Researcher: The target is a ubiquitin-like domain-containing protein from Megamimivirinae.

Target sequence: MERGVDVVIVTKAKQVDFYFDNKTRVHELKQKIMSLSWIYPHEQKLGVVSDNRPPFIISPYFSNITIEEAGIRRGDRIYVVRR

Starting minibinder: SRREVRREVVAEIVAIARKYGVTLSDDQQAGLRQLLKKLGGRAREFLRRFRAEIDAAIAANPSMSRDQRRELIFQTFNRLIQQMAGMTFDDLLQ

Computed backbone of the complex, before any changes:
Amino acid sequence: MERGVDVVIVTKAKQVDFYFDNKTRVHELKQKIMSLSWIYPHEQKLGVVSDNRPPFIISPYFSNITIEEAGIRRGDRIYVVRR
Amino acid sequence: SRREVRREVVAEIVAIARKYGVTLSDDQQAGLRQLLKKLGGRAREFLRRFRAEIDAAIAANPSMSRDQRRELIFQTFNRLIQQMAGMTFDDLLQ
Repeated sequence: MERGVDVVIVTKAKQVDFYFDNKTRVHELKQKIMSLSWIYPHEQKLGVVSDNRPPFIISPYFSNITIEEAGIRRGDRIYVVRR
Repeated sequence: SRREVRREVVAEIVAIARKYGVTLSDDQQAGLRQLLKKLGGRAREFLRRFRAEIDAAIAANPSMSRDQRRELIFQTFNRLIQQMAGMTFDDLLQ
């Protein structure tokens, strides 16, 4: 039974494999991304690319939902774009 | 006024979620209001589509857990907002 998901954080400079507990909140995801990319959370636009689903944008206004509720799944690539 | 319509639409979305055992926090309700602003005069159209999709999805799988219904609600809202407001993934990457 899965407690979390492995994802790839994709920035302009690099791609980093990361594991997140399913209960990780979106604002916590953005804090980790800031530590990797030096992009402040409010400047982050996050796109999710999955193998078998259309790509989508993580809502900028639901920072307190879990990554599971946001629709992030195992193997997803999370693209980080600076606004 | 559009503000009054947005308030009414948020209240209806809260009621739909509660109907299926899902409680939206005050912060989540504030987020709904901000996102609905991007729809301009189309907030009632959004509500109609949102209600139809949620009701249909739960009717098609009535054994959904409360957690699954919560995921459905947020994912459906996010998808419909992006579609109706023109916020596409391609726009993100430009």

Modeller: Nothing here is measured in a lab: the structures are computed, and each effect is judged by how a prediction model rates the interface.

Researcher: In which direction does L92A, in binder helix 5, push binding?

Modeller: Downward, by prediction. Alanine removes most of leucine's hydrophobic surface, but neither version docks convincingly, so I cannot point to a lost contact. The start remains the working design.

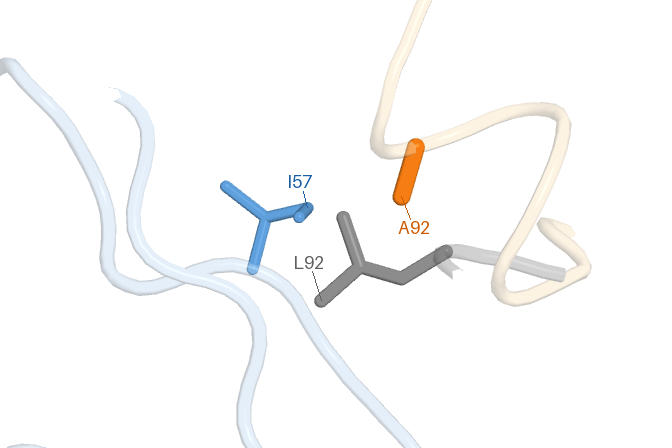
L92A near target I57, with the old binder laid onto the new pose, the old side chain gray, the new one orange and the target residue blue. These views use one predicted model apiece and draw its polar contacts as dashes; the text follows the consensus of the predictions, so the two can differ.

Researcher: Where does Q75D, in helix 4, land relative to the working design?

Modeller: Below it in the predictions. A neutral amide becomes a shorter, negative side chain less suited to a helix, though its partners are uncertain.

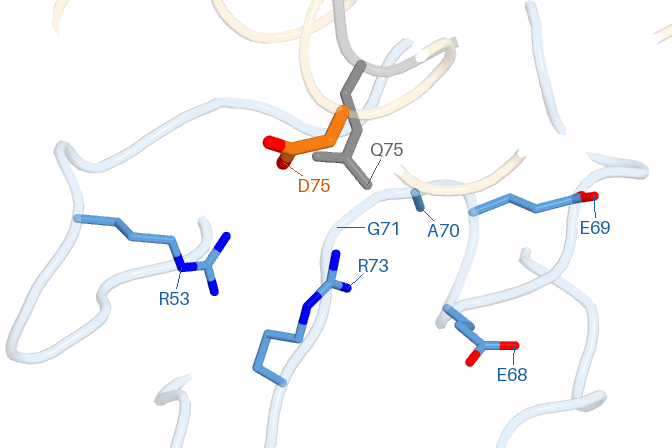
Q75D with target R53, E68, E69, A70, G71 and R73.

Researcher: So if I introduce Q82E in the same helix, does binding go down?

Modeller: Yes, it is predicted to drop. Glutamate keeps the shape but adds charge and gives up a hydrogen bond donor. Without a reliable placement, either could matter.

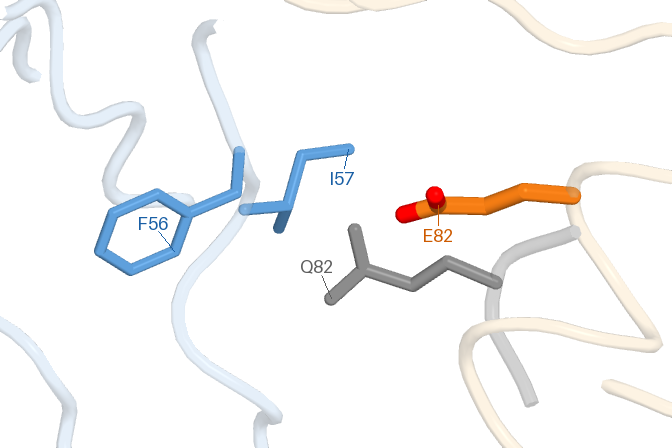
Q82E with target F56 and I57.

Researcher: Which way does Q34V, in helix 2, move binding?

Modeller: Downward, as computed. Valine branches close to the backbone, which helices tend to dislike, but no dependable contacts support that explanation.

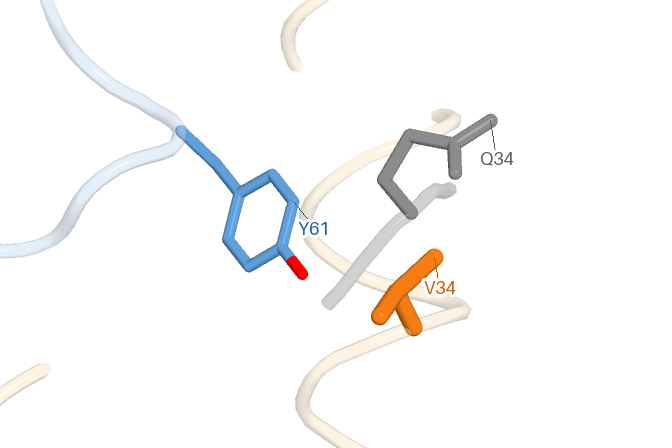
Q34V with target Y61.

Researcher: Where does F74W, in helix 4, land?

Modeller: It is ranked below the working design. The side chain stays aromatic and grows larger, and how the binder sits remains unresolved.

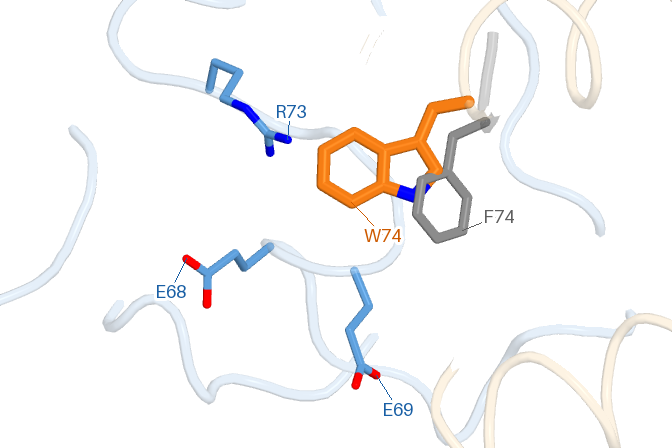
F74W with target E68, E69 and R73, the old binder laid onto the new pose.

Researcher: If I put Q82M into helix 4, does binding fall?

Modeller: Yes, predicted binding falls. Methionine, like glutamate, lacks glutamine's amide, which hints that this group is useful, although the docking is too uncertain to show how.

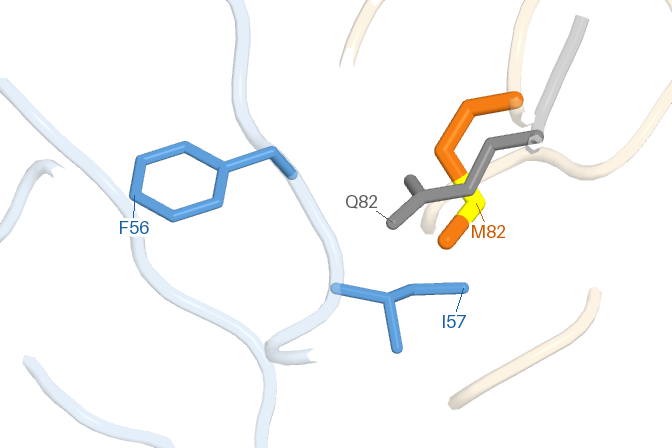
Q82M with target F56 and I57.

Researcher: In which direction does K38Y, in helix 2, push binding?

Modeller: Downward in the model. A flexible, positive side chain gives way to an aromatic ring, with no trustworthy contacts to explain the decline.

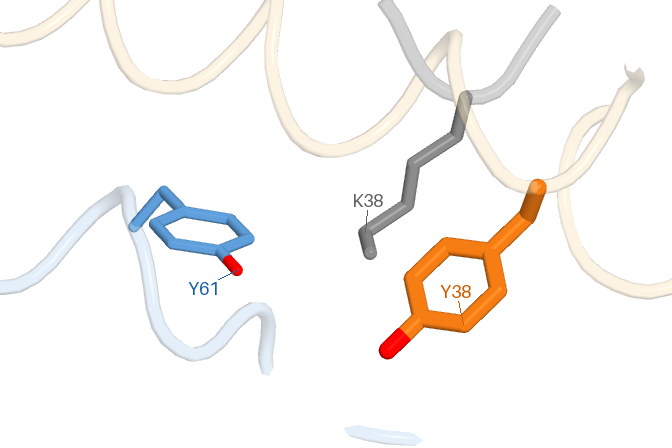
K38Y with target Y61.

Researcher: How does D91E, in helix 5, compare with the working design?

Modeller: It is predicted to fall below it. The charge is unchanged and reaches one carbon farther. The structures leave the cause open.

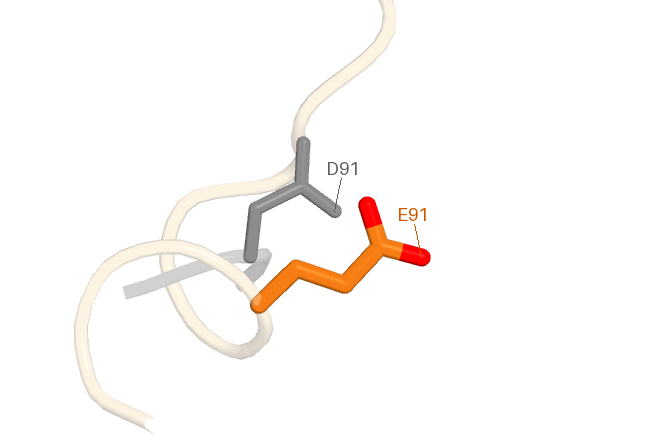
D91E, with no target residue close enough to draw.

Researcher: Does binding go down with F89K, also in helix 5?

Modeller: Yes, it is expected to. Replacing a hydrophobic ring with a charged chain may remove useful packing surface, but neither complex is well defined.

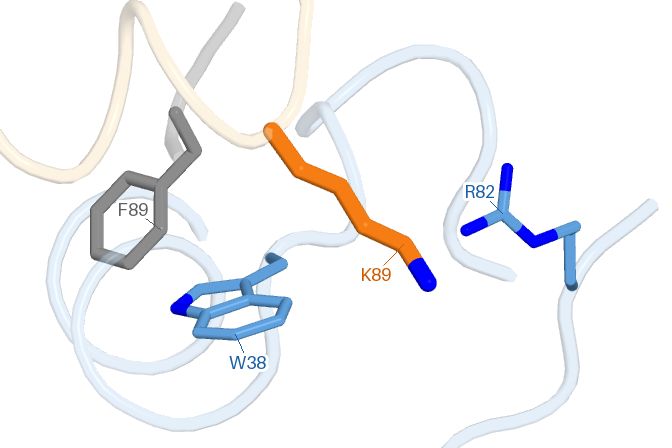
F89K with target W38 and R82, the old binder laid onto the new pose.

Researcher: Which way does Q34L push things in helix 2?

Modeller: Downward, by prediction, again without a settled placement. Leucine suits helices, so valine's branching cannot explain both results here. Losing the polar amide is a possible shared cause. The working design is still the start.

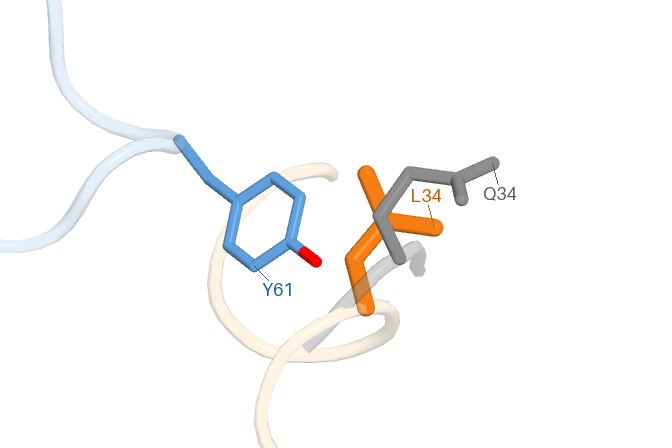
Q34L with target Y61.

Researcher: Where does E71A, in helix 4, land relative to it?

Modeller: Far above it in predicted binding, and it becomes the working design. The previously uncertain binder now adopts a well-defined position, with its A71 resting against target E69. The old glutamate was probably repelled by target E69 and neighboring E68. Alanine removes that charge, takes little room and favors a helix.

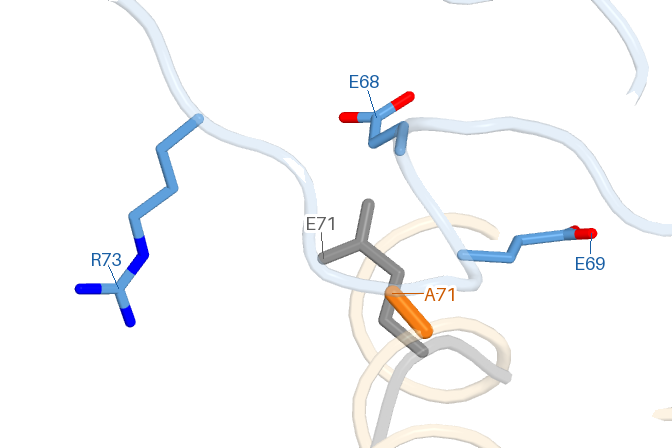
E71A with target E68, E69 and R73.

Researcher: So if I add Q75Y, one turn along that helix, does binding go down?

Modeller: Yes, the prediction drops sharply. Binder Q75 hydrogen bonds to the backbone of target E68 and lies against target G71. Tyrosine keeps the G71 contact and reaches target F56, but loses the hydrogen bond. Another, from binder Q28 to target N64, also disappears. Together with Q75D, this suggests that glutamine's reach and neutral amide suit the site.

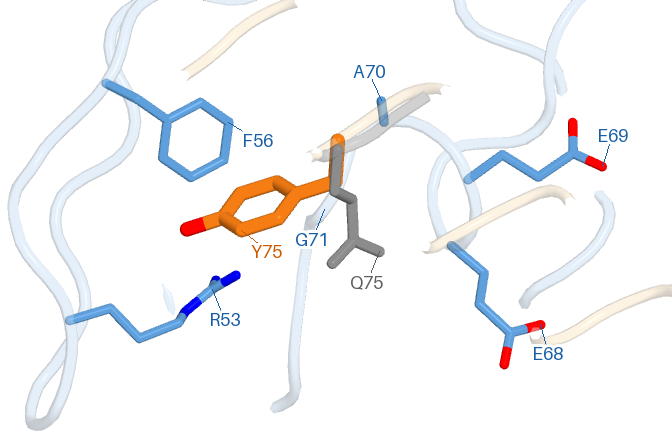
Q75Y with target residues including F56, E68 and G71.

Researcher: In which direction does F74D, in helix 4, push binding?

Modeller: Steeply downward, as modelled. Binder F74 nestles against target F62, I65 and E69, whereas the aspartate variant no longer docks reliably. It likely both strips away hydrophobic packing and puts negative charge back near E69. Tryptophan also fares worse in the starting design, so size may matter as well as hydrophobicity.

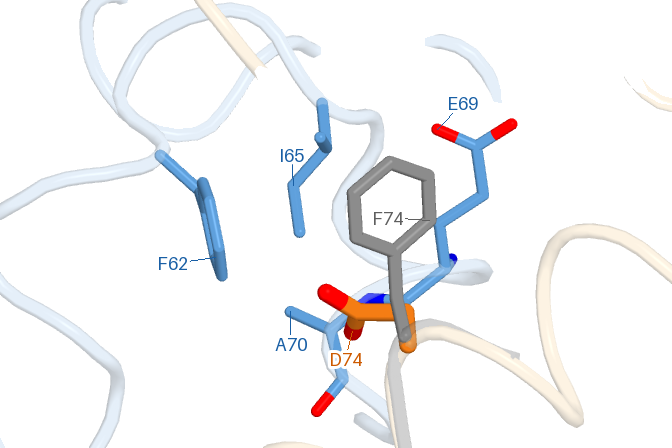
F74D laid onto the earlier design's pose, with target F62, I65, E69 and A70.

Researcher: Where does N78W, also in helix 4, land?

Modeller: Far below the working design in the predictions. Binder N78 hydrogen bonds to the backbone of target I57. Tryptophan makes such a bond too and adds packing along target I57, I58, S59 and P60. However, binder F74 loses contact with target E69, and binder Q82 loses its packing against I57. The bulky ring may gain its own contacts by unsettling its neighbors.

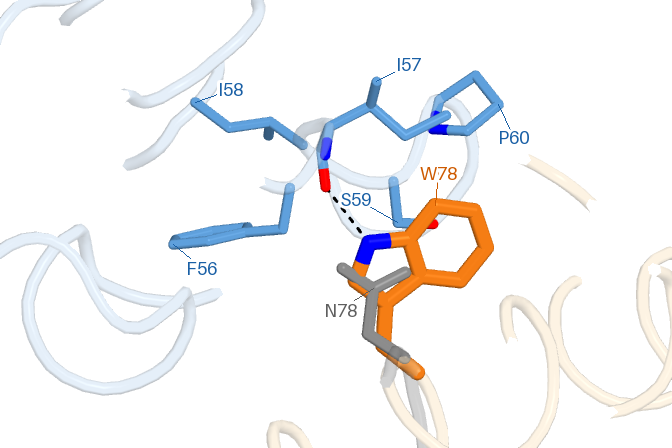
N78W with the target stretch from F56 to P60.

Researcher: If I introduce G31A in helix 2, does binding go down?

Modeller: Yes, computed binding declines. Binder G31 only grazes target Y61 and F62. Alanine presses against both, while the hydrogen bond from binder Q28 to target N64 is lost. Even a methyl group may be enough to shift the helix here, and the working design keeps its glycine.

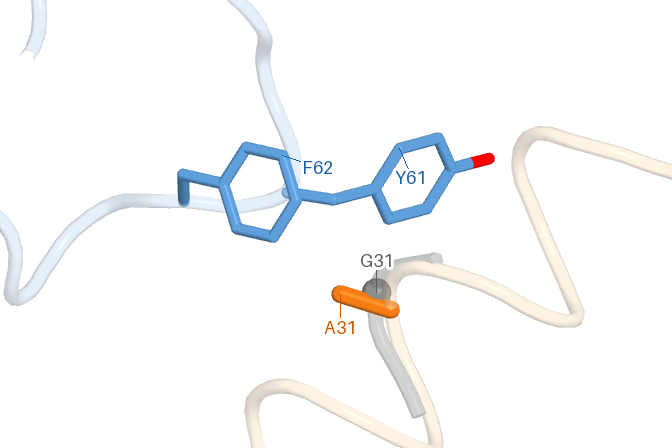
G31A with target Y61 and F62.

Researcher: Which way does L93Y, in helix 5, push binding?

Modeller: Upward, by prediction, so it joins E71A in the working design. Leucine hardly reaches target V81, while tyrosine settles against it. The backbones of binder L92 and Q94 gain hydrogen bonds to target K45, and L92 also meets target L46, although binder F74 loses its contact with target E69. The larger ring plausibly helps seat the binder's tail on the target's strands.

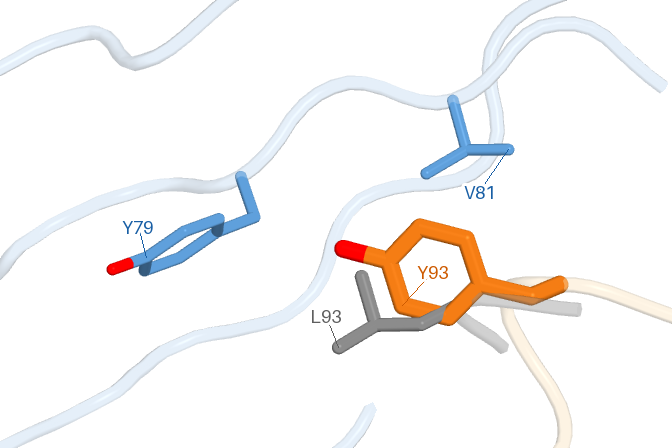
L93Y with target Y79 and V81.

Researcher: Where does D27E, in helix 2, land relative to that design?

Modeller: About on par, as predicted. Binder D27 has no consistent partner on the target, and glutamate merely brushes target N64, probably too lightly to matter. The substitution is not carried forward.

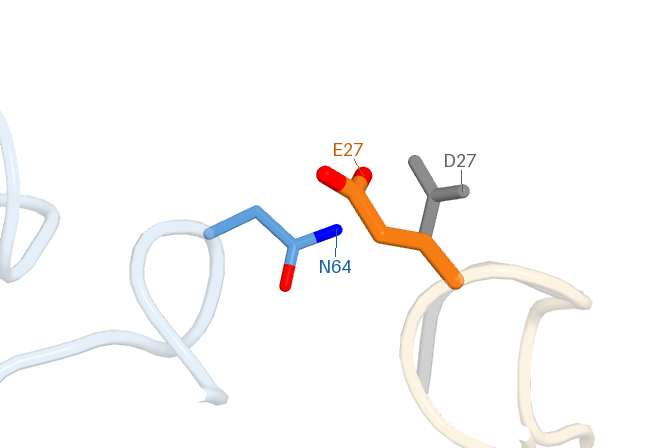
D27E with target N64.

Researcher: So if I introduce L92D in helix 5, does binding go down?

Modeller: Yes, it is predicted to weaken. Binder L92 fits against target K45, L46, G47, I57 and V81, and its backbone hydrogen bonds to K45. Aspartate exchanges all that for a salt bridge with K45, and binder Q94 loses its backbone bond to that lysine. The charge pair apparently cannot replace leucine's nonpolar bulk, a reading that also fits L92A.

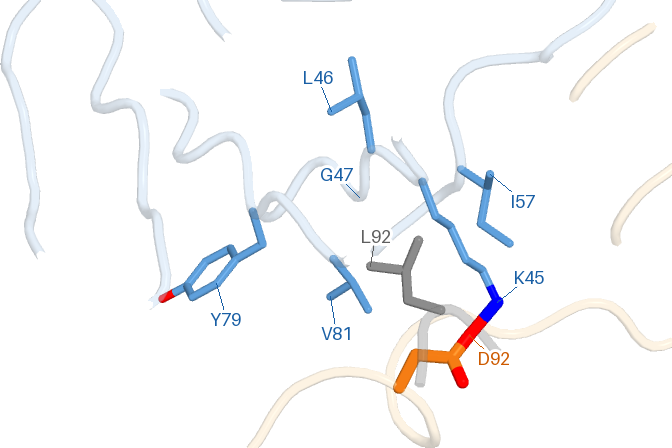
L92D with target K45, L46, G47, I57, Y79 and V81.

Researcher: In which direction does N78W in helix 4 push binding now that the binder carries Y93?

Modeller: Downward in the predictions, though less steeply than before. Tryptophan again keeps a hydrogen bond to the backbone of target I57 and spreads across target I57 to P60, while binder Q82 again loses its packing against I57. In both trials the compact asparagine seems to fit better beside its neighbors, and it stays.

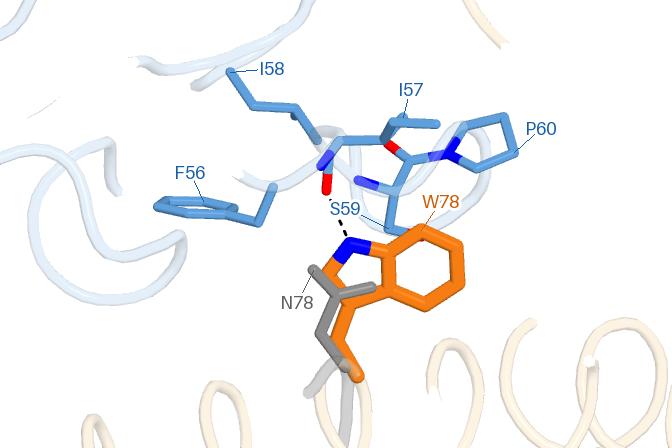
N78W in the Y93 binder, with target F56 to P60.

Researcher: Which design ranks highest overall?

Modeller: E71A/L93Y, which is predicted to bind far better than the start and has a confidently modelled interface.

Its sequence is: SRREVRREVVAEIVAIARKYGVTLSDDQQAGLRQLLKKLGGRAREFLRRFRAEIDAAIAANPSMSRDQRRALIFQTFNRLIQQMAGMTFDDLYQ

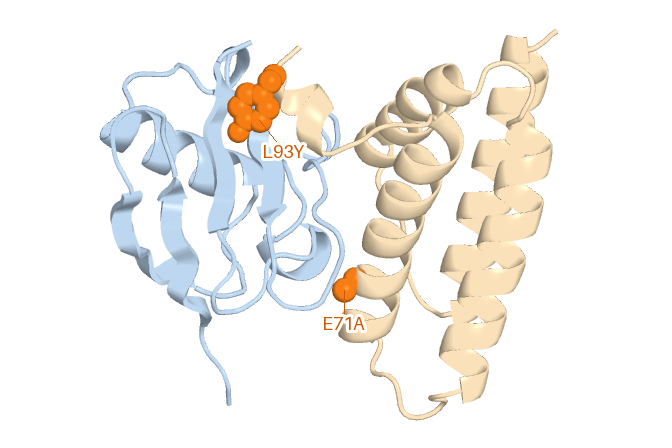
The whole E71A/L93Y complex, with the target pale blue, the binder pale orange and the side chains that differ from the start as orange spheres.

Researcher: What does this target want from a binder?

Modeller: The predictions favor a small, uncharged residue at binder position 71, facing target E69, with which binder R70 forms a salt bridge. They also favor hydrophobic cover for the target's loop residues. Binder L32, L35, F74 and F77 gather around target F62, F74 also meets target I65, and binder Q34 and L35 lie against target Y61. Among the residues tried, glycine is preferred at binder position 31, glutamine at 34 and phenylalanine at 74.

Along helix 4, the preference is for neutral amides that hydrogen bond to the target's backbone: binder Q75 to target E68, and binder N78 and Q82 to target I57. On the target's strands, it is for large nonpolar or aromatic side chains. Binder F89 covers target G47, V49, Y79 and the loop residue P55, while binder L92 and Y93 share target V81 and the tail's backbone bonds to target K45.

The predictions argue against acidic residues at binder positions 71, 74 and 75, extra bulk at 31, 74, 75 and 78, and charge in place of hydrophobic packing at 89 and 92. A side chain that gains contacts can still rank lower, so each substitution needs to be weighed by what happens across the whole modelled interface.